# Editing a nanobody against a PadR family transcriptional regulator

Target, a PadR family transcriptional regulator (possibly one domain of it): MPDKNQRTPLTEAVYYILLSVITPLHGYGIIQKVKEMSDGRLVLAAGTLYGAINNLLAKGWIATAGEDERKKEYIITESGRTVLEKELGRLEELVKNGRDILKG

Starting nanobody: EVQLVESGGGVVQPGGSLRLSCAASGFTVNDALTYWYRQAAGIERELIASIFISGAITYVDSVKGRFTISRDNSENTMYLQMNSLRAEDTGLYYCAAVRFLEPTEARHYWGQGTLVTVSS

In silico complex, binder last:
């Protein structure tokens, strides 16, 4: 049973997909932006991307957006923004504690 | 009918300032995601600043500290204050908005653009 309270960390792919759709963007653009932000490390296959998009749509974290139905773009919702901000806070805490113990 | 109409573009010397306005009709500006983009000749439109419905604001690094995005619900208008302008800021500036019709369905709207030229 999935944890609907967002206590489970986001996968790296989901994190970058949400960052990519702060403004409206189509699927190919998302693949390119995720690759760019990760310095080429994360290259999403189309099937992986659209599976994630369908899951994010179902969760209400992104919405479809566009001027017409043939040019589907995706945009983060306020709920998705909240999820993204909470994940950033989690990651910041991890970095802070790691630095405090390992380097001071 | 949703419309976005930009104004305030013009010619300015490097180091100068301009204030762009984007008058919205057909929706309330605070109920939408709002953006400013720019487009230099021969290049794709570039996002430069955004305001979320919550009021959260983002900027791209190239304009941070120089540009300020805002909105005024009483005038139903978005603004972009541009200070310390540089030649590379030259281009067409567009406002845009995303309205949610339903939680997972949105519409994306563009203005017509206003030209900003920074030249010595």

The site combined target strand residues A63 to A65, I75 and I76, loops around I22 to P24 and G66 to E69, and a helix carrying E78, R81 and E85. At the start, the binder's CDR1 lay against target I75 and the P24 loop, CDR2 reached the helix, and CDR3 paired its backbone with target T64.

Nothing here was measured, and every structure and outcome is a computed prediction. Numbering is sequential along each chain and follows no antibody scheme. A script chose the edits, all in the binder, and each step was built on and compared with the current lead, initially the starting nanobody.

## CDR3 and the surface around target I75

Step 1 combined N30->S in CDR1 with H108->L in CDR3. N30 had no steady contact with the target, while H108 rested on target P24. The pair was expected to leave affinity about the same and was not kept. S30 made no steady contact either, and L108 took over the packing on P24, so the exchange seemed to add nothing.

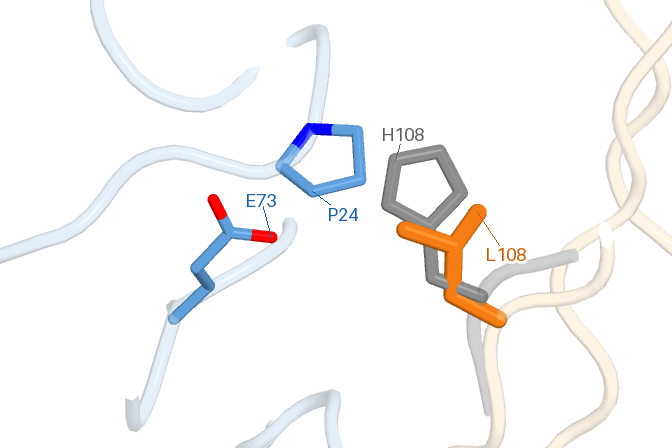
H108->L beside target P24 and E73, with the old side chain in gray, the new one in orange and target residues in blue. In every panel, a dashed line is a polar contact in that particular model; the discussion ignores those that don't recur across predictions.

Step 2 made L33->N in CDR1 and T104->V in CDR3. L33 had packed against target I75, and T104 had touched target A63 and hydrogen bonded with T64. Predicted affinity fell sharply, and the variant could not be placed reliably on the target. Asparagine may have been a poor cover for the nonpolar I75, but the effects of the two edits could not be separated.

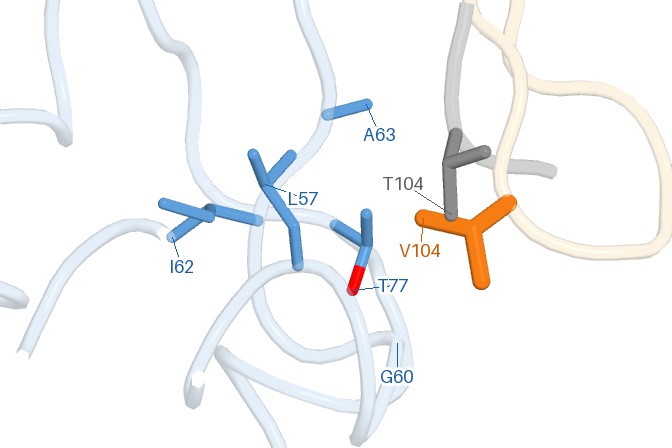
T104->V among target L57, G60, I62, A63 and T77.

Step 3 tried V98->N alone, at a CDR3 position that touched target P24 and I75. It was expected to reduce affinity greatly, and no dependable binding arrangement emerged. Asparagine is close to valine in size, so the likely cost was burying a polar amide against two residues whose side chains cannot hydrogen bond with it.

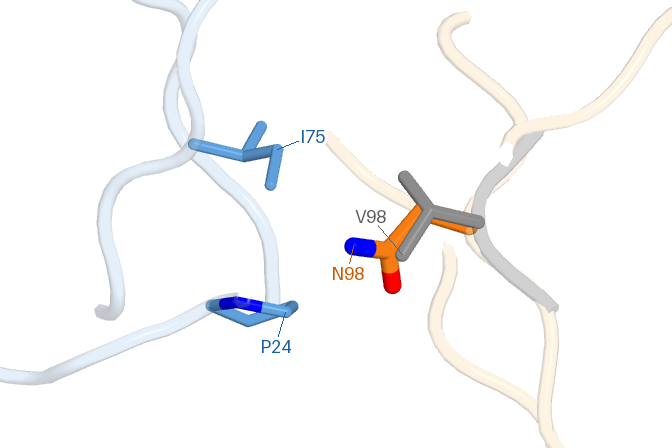
V98->N laid onto the earlier design's pose, with target P24 and I75.

Step 4 paired F52->D in CDR2 with T104->I. The F52 ring had spanned target I22, I76, E78 and R81, while T104 sat at target A63 and T64. A large reduction in affinity was predicted, and the binder's position became uncertain. Aspartate would remove a broad packing surface and bring negative charge near E78, a plausible cause that this double edit did not isolate.

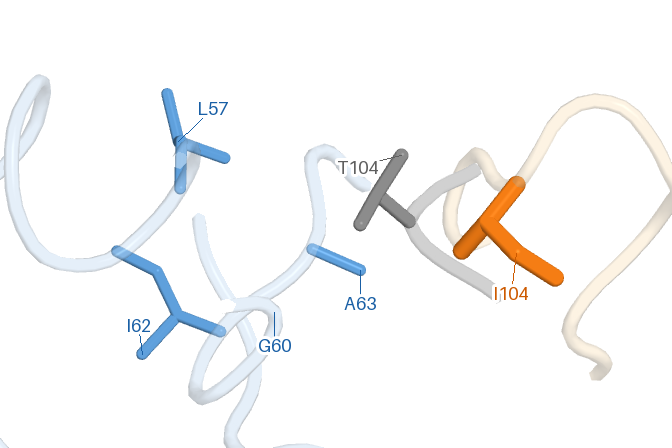
T104->I superimposed on the earlier pose, near target L57, G60, I62 and A63.

In step 5, L33->K and F52->S replaced the leucine on target I75 and the ring between target I22 and the helix. Affinity was expected to drop steeply, with no trustworthy model of the complex. A charged lysine and a small polar serine probably left too little hydrophobic contact in the middle of the site.

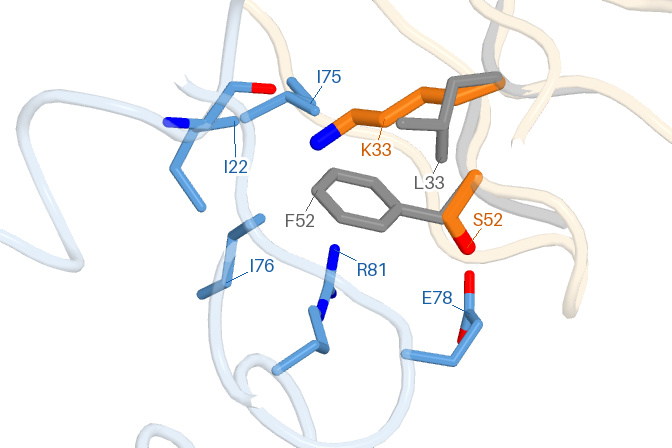
F52->S and L33->K laid onto the earlier pose, with target I22, I75, I76, E78 and R81.

Step 6 returned to the valine on target P24 and I75 with V98->W. This was expected to reduce affinity severely, and the binding orientation was unresolved. Tryptophan is hydrophobic but much larger than valine. Together with the asparagine result, this suggested a space suited to a side chain that was both compact and nonpolar.

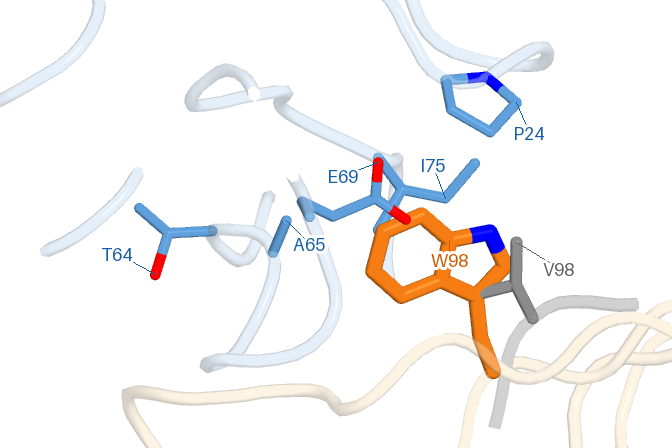
V98->W with target P24, T64, A65, E69 and I75.

Step 7 changed two CDR3 neighbours, T104->A and E105->F. T104 had packed on target A63 and bonded with T64, whereas E105 only grazed those residues. Predicted affinity was reduced. With no reliable placement, there were no contacts to explain the loss or assign it to either edit. The starting nanobody was still the current lead.

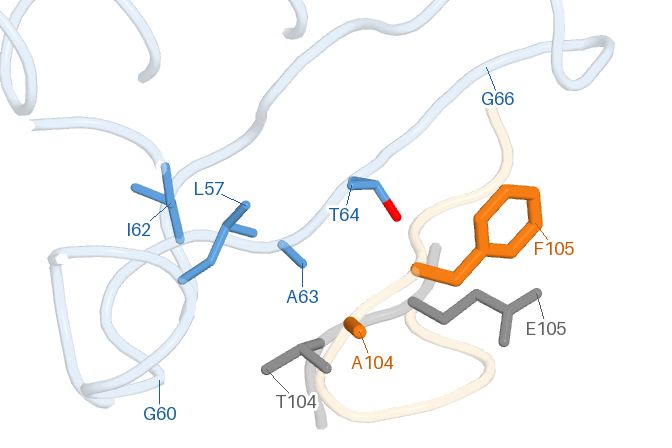
T104->A and E105->F overlaid on the earlier pose, near target residues including A63, T64 and G66.

## The target helix and the flanks of the site

Step 8 combined T58->Y in CDR2 with H108->L. T58 had made no lasting contact, and H108 lay on target P24. The edits were expected to enhance affinity, and the variant became the current lead.

Y58 packed on target R81 and hydrogen bonded with R81 and E85, and binder A56 also came against R81. L108 kept the P24 contact and added packing and a backbone hydrogen bond with target G66. Tyrosine's length and hydroxyl probably let it reach helix residues that threonine could not. The neutral result with H108->L in step 1 pointed toward Y58, but the new G66 contacts meant that L108 could have shared in the gain.

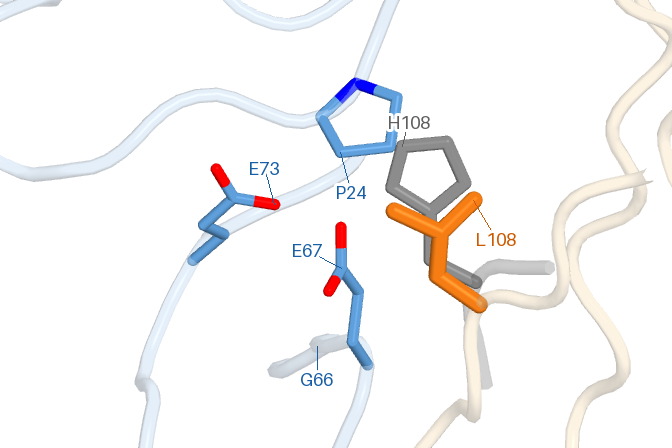
H108->L with target P24, G66, E67 and E73.

Step 9 made T34->N at a CDR1 position with no steady target contact. An enhancement of affinity was predicted, so N34 joined Y58 and L108 in the current lead. N34 had no steady contact either, and the interface did not explain the gain. An indirect effect on the shape of CDR1 was possible.

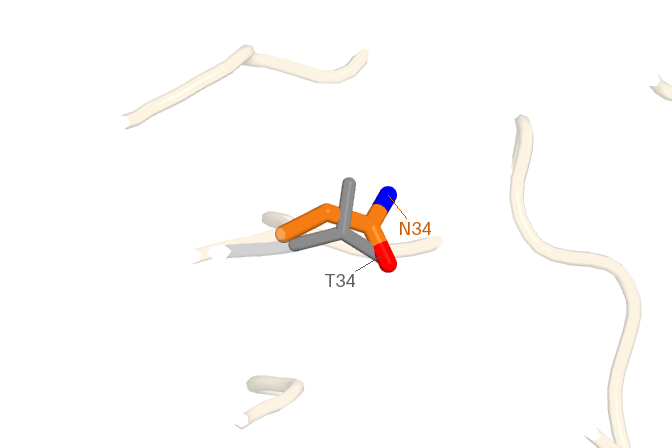
T34->N, with no target residue near enough to be drawn.

Step 10 introduced I53->R in CDR2. I53 had packed against target E78 and hydrogen bonded to it through its own backbone. The edit was expected to reduce affinity greatly, and the complex could not be modelled with confidence. Although arginine could in principle pair with glutamate, the branched isoleucine may have mattered more for packing and for holding the backbone toward E78.

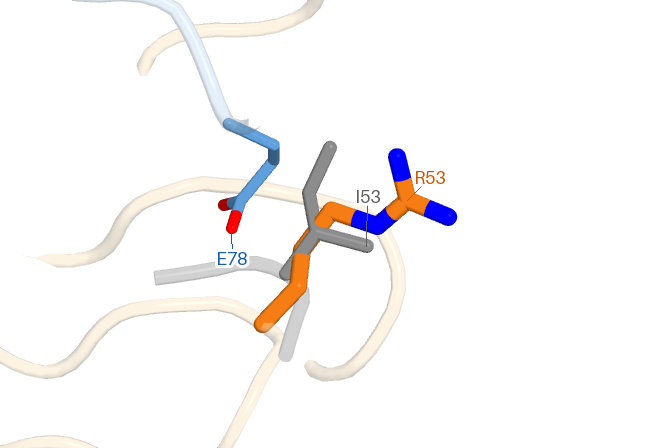
I53->R next to target E78.

## Binder position 33 and the adjoining loops

Step 11 made L33->Y and, in CDR3, E102->G. L33 had touched only target I75, and E102 had no stable partner on the target. The pair was expected to enhance affinity greatly, and both edits entered the current lead.

Y33 kept the I75 packing, extended it to target E78, and hydrogen bonded to the backbone of target I76 and E78. G102 made no steady contact, and binder Y35 lost its packing on target P24. Tyrosine plausibly suited this spot because its ring covered nonpolar surface while its hydroxyl reached the target's main chain. A contribution from G102, through loop flexibility or removal of a charge, could not be excluded.

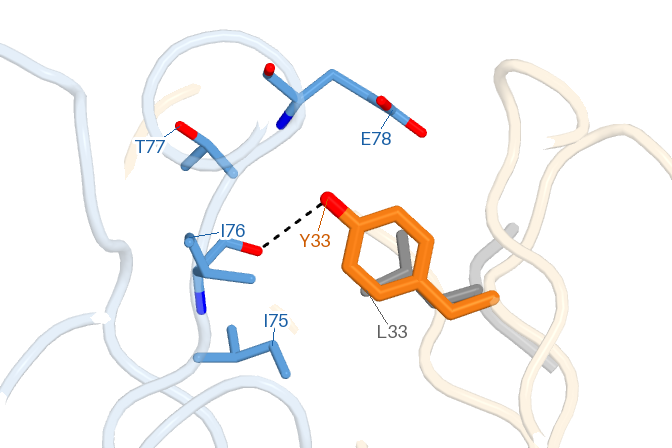
L33->Y against target I75, I76, T77 and E78.

Step 12 tried Y33->H with R107->F in CDR3. Y33 held the contacts just described, and R107 formed a salt bridge with target E69. Modelled affinity went down. H33 still packed on target I75 and E78 but kept only the backbone bond to I76. F107 lay on target E67 with no salt bridge, and binder T104 gained contact with target L57. Either lost polar interaction could have accounted for the decline.

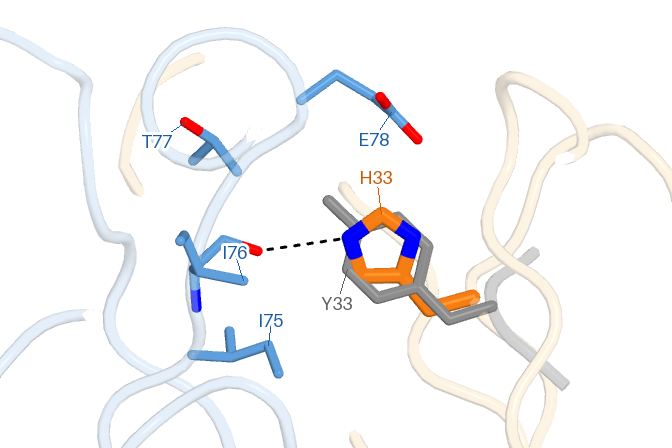
Y33->H beside target I75 through E78.

Step 13 combined T104->I and L108->F. T104 had bonded through its backbone with target T64, while L108 touched target P24, G66 and E67 and shared a backbone bond with G66. Little change in affinity was expected, and the current lead stayed. I104 preserved the T64 bonds and packed on target A63, whereas F108 retained only P24.

Backbone bonds can survive a change of side chain, which may explain the tolerance at 104, although a gain there could have offset a loss at 108. The result also made F52->D the likelier cause of the drop in step 4.

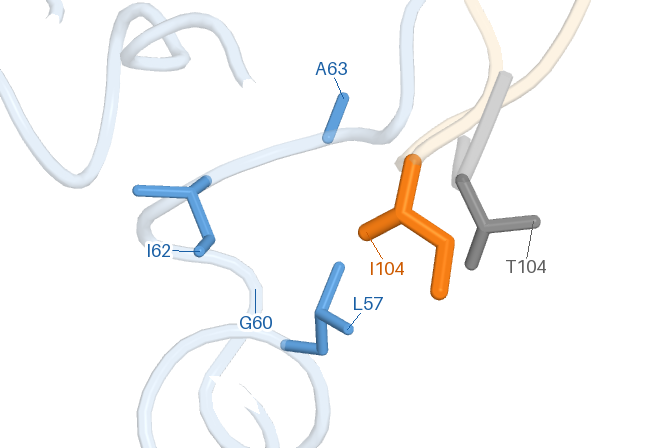
T104->I near target L57, G60, I62 and A63.

Step 14 made A56->G in CDR2 and F100->I in CDR3. A56 had rested on target R81, and F100 had covered target A63, I75 and T77. The prediction was a large loss of affinity, with no credible docking arrangement. Both edits removed nonpolar surface, and isoleucine may have been unable to span what the flat ring did, but neither edit was tested alone.

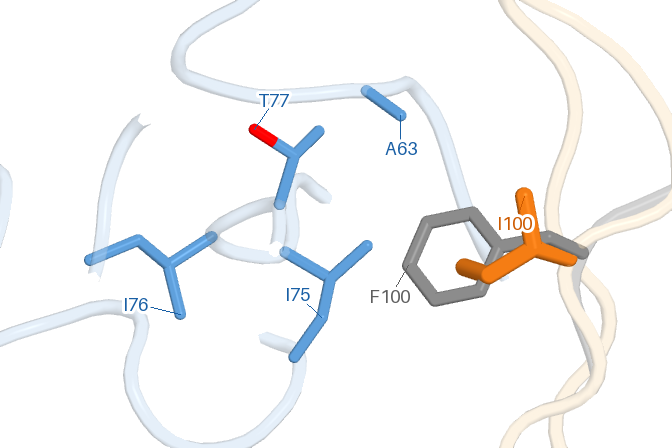
F100->I placed on the earlier design's pose, with target A63, I75, I76 and T77.

## Around target E78 and R81

Step 15 was the single edit Y33->R, replacing the ring that lay on target I75 and E78 and bonded to the target backbone. It was expected to reduce affinity. R33 formed a salt bridge with E78, packed on target I76 and kept the bond to its backbone, but lost I75 and the E78 backbone bond. Binder Y35 picked up I75, while binder S54 lost its bond to target R81 and binder V98 left target P24. The new charge pair apparently did not repay the loss of the ring's fit.

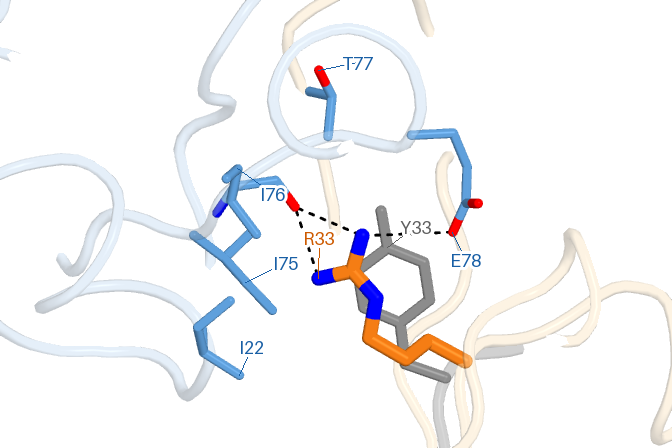
Y33->R with target I22 and I75 through E78.

Step 16 paired Y33->N with L108->H, changing the tyrosine at target I75, I76 and E78 and the leucine at target P24, G66 and E67. Lower affinity was predicted. N33 only brushed I76 and E78, and H108 touched P24 alone. Target E78 also lost its packing with binder F52 and its bonds to the backbone of binder I53 and S54, suggesting that CDR2 had loosened from the helix.

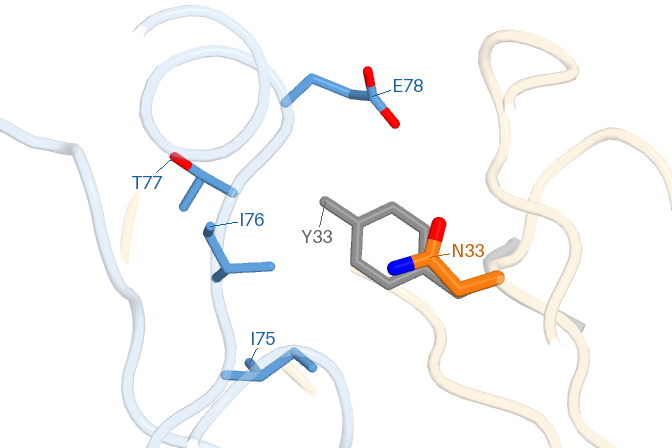
Y33->N near target I75, I76, T77 and E78.

Step 17 made two CDR2 edits, S54->F and Y58->K. S54 had hydrogen bonded with target E78 and R81, and Y58 had both packed on and bonded with target R81 and E85. Together the edits were expected to reduce affinity. F54 packed on E78 and kept its backbone bond, but had no hydroxyl for serine's other bonds. K58 made only a salt bridge with E85. Binder F52 lost contact with target I76 and E78, and framework Y37 lost its bond to target T23. The helix seemed better served by the two hydroxyl-bearing residues, though their separate shares were unknown.

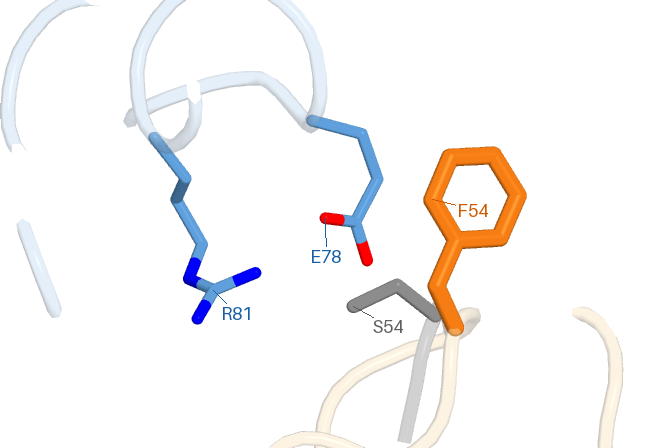
S54->F beside target E78 and R81.

Step 18 tested Y33->N by itself, removing the ring and hydroxyl that engaged target I75, I76 and E78. Expected affinity was greatly reduced. N33 made only glancing contact with those residues, and binder I53 lost its backbone bond to E78. Asparagine was probably too short to cover I75 or reach the target backbone. The contacts did not explain why this loss was larger than in step 16.

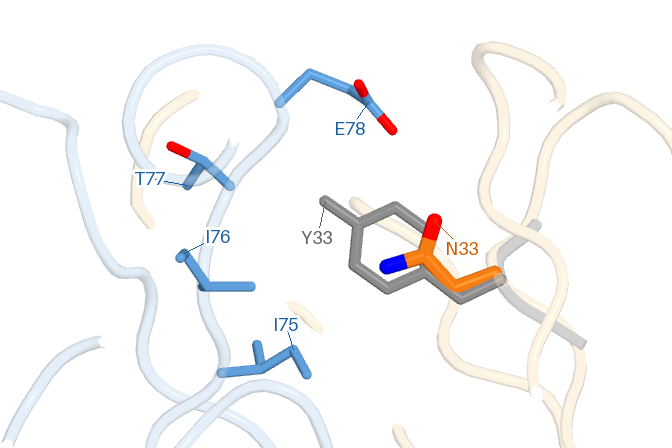
Y33->N with target residues I75 through E78.

## The whole interface

The best design was the lead from step 11, carrying L33->Y, T34->N, T58->Y, E102->G and H108->L. Together these edits were expected to enhance affinity greatly over the starting nanobody, and the interface was predicted with confidence.

Final nanobody: EVQLVESGGGVVQPGGSLRLSCAASGFTVNDAYNYWYRQAAGIERELIASIFISGAIYYVDSVKGRFTISRDNSENTMYLQMNSLRAEDTGLYYCAAVRFLGPTEARLYWGQGTLVTVSS

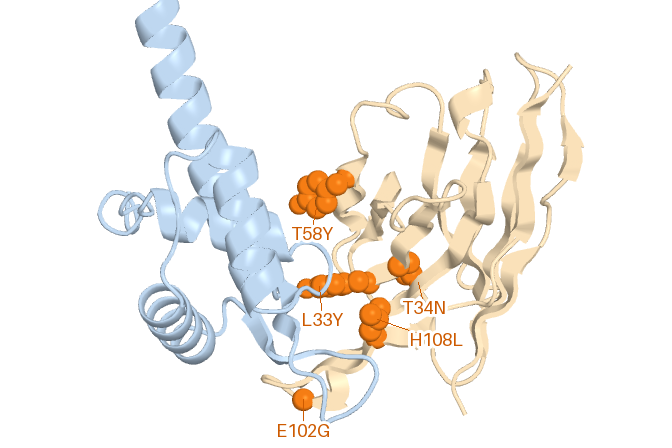
The final complex, with the target in pale blue, the binder in pale orange and side chains that differ from the start as orange spheres.

The predictions favored tyrosine at binder position 33, where one side chain could cover target I75 and bond to the backbone of I76 and E78. Around it they favored keeping the aromatic F52 and F100, a compact nonpolar V98 and a branched I53. Facing target E78, R81 and E85, the preferred designs offered hydroxyls from binder S54 and Y58, with A56 packed alongside. CDR3 held target T64 and G66 through backbone bonds, tolerated a paired hydrophobic exchange at 104 and 108, and set R107 against target E69. Binder N34 was favored for reasons the contacts did not show.

The predictions argued against short polar or charged residues in the hydrophobic centre, against bulk at binder position 98, and against giving up a well-fitted ring or branched side chain merely to place an opposite charge near a target glutamate.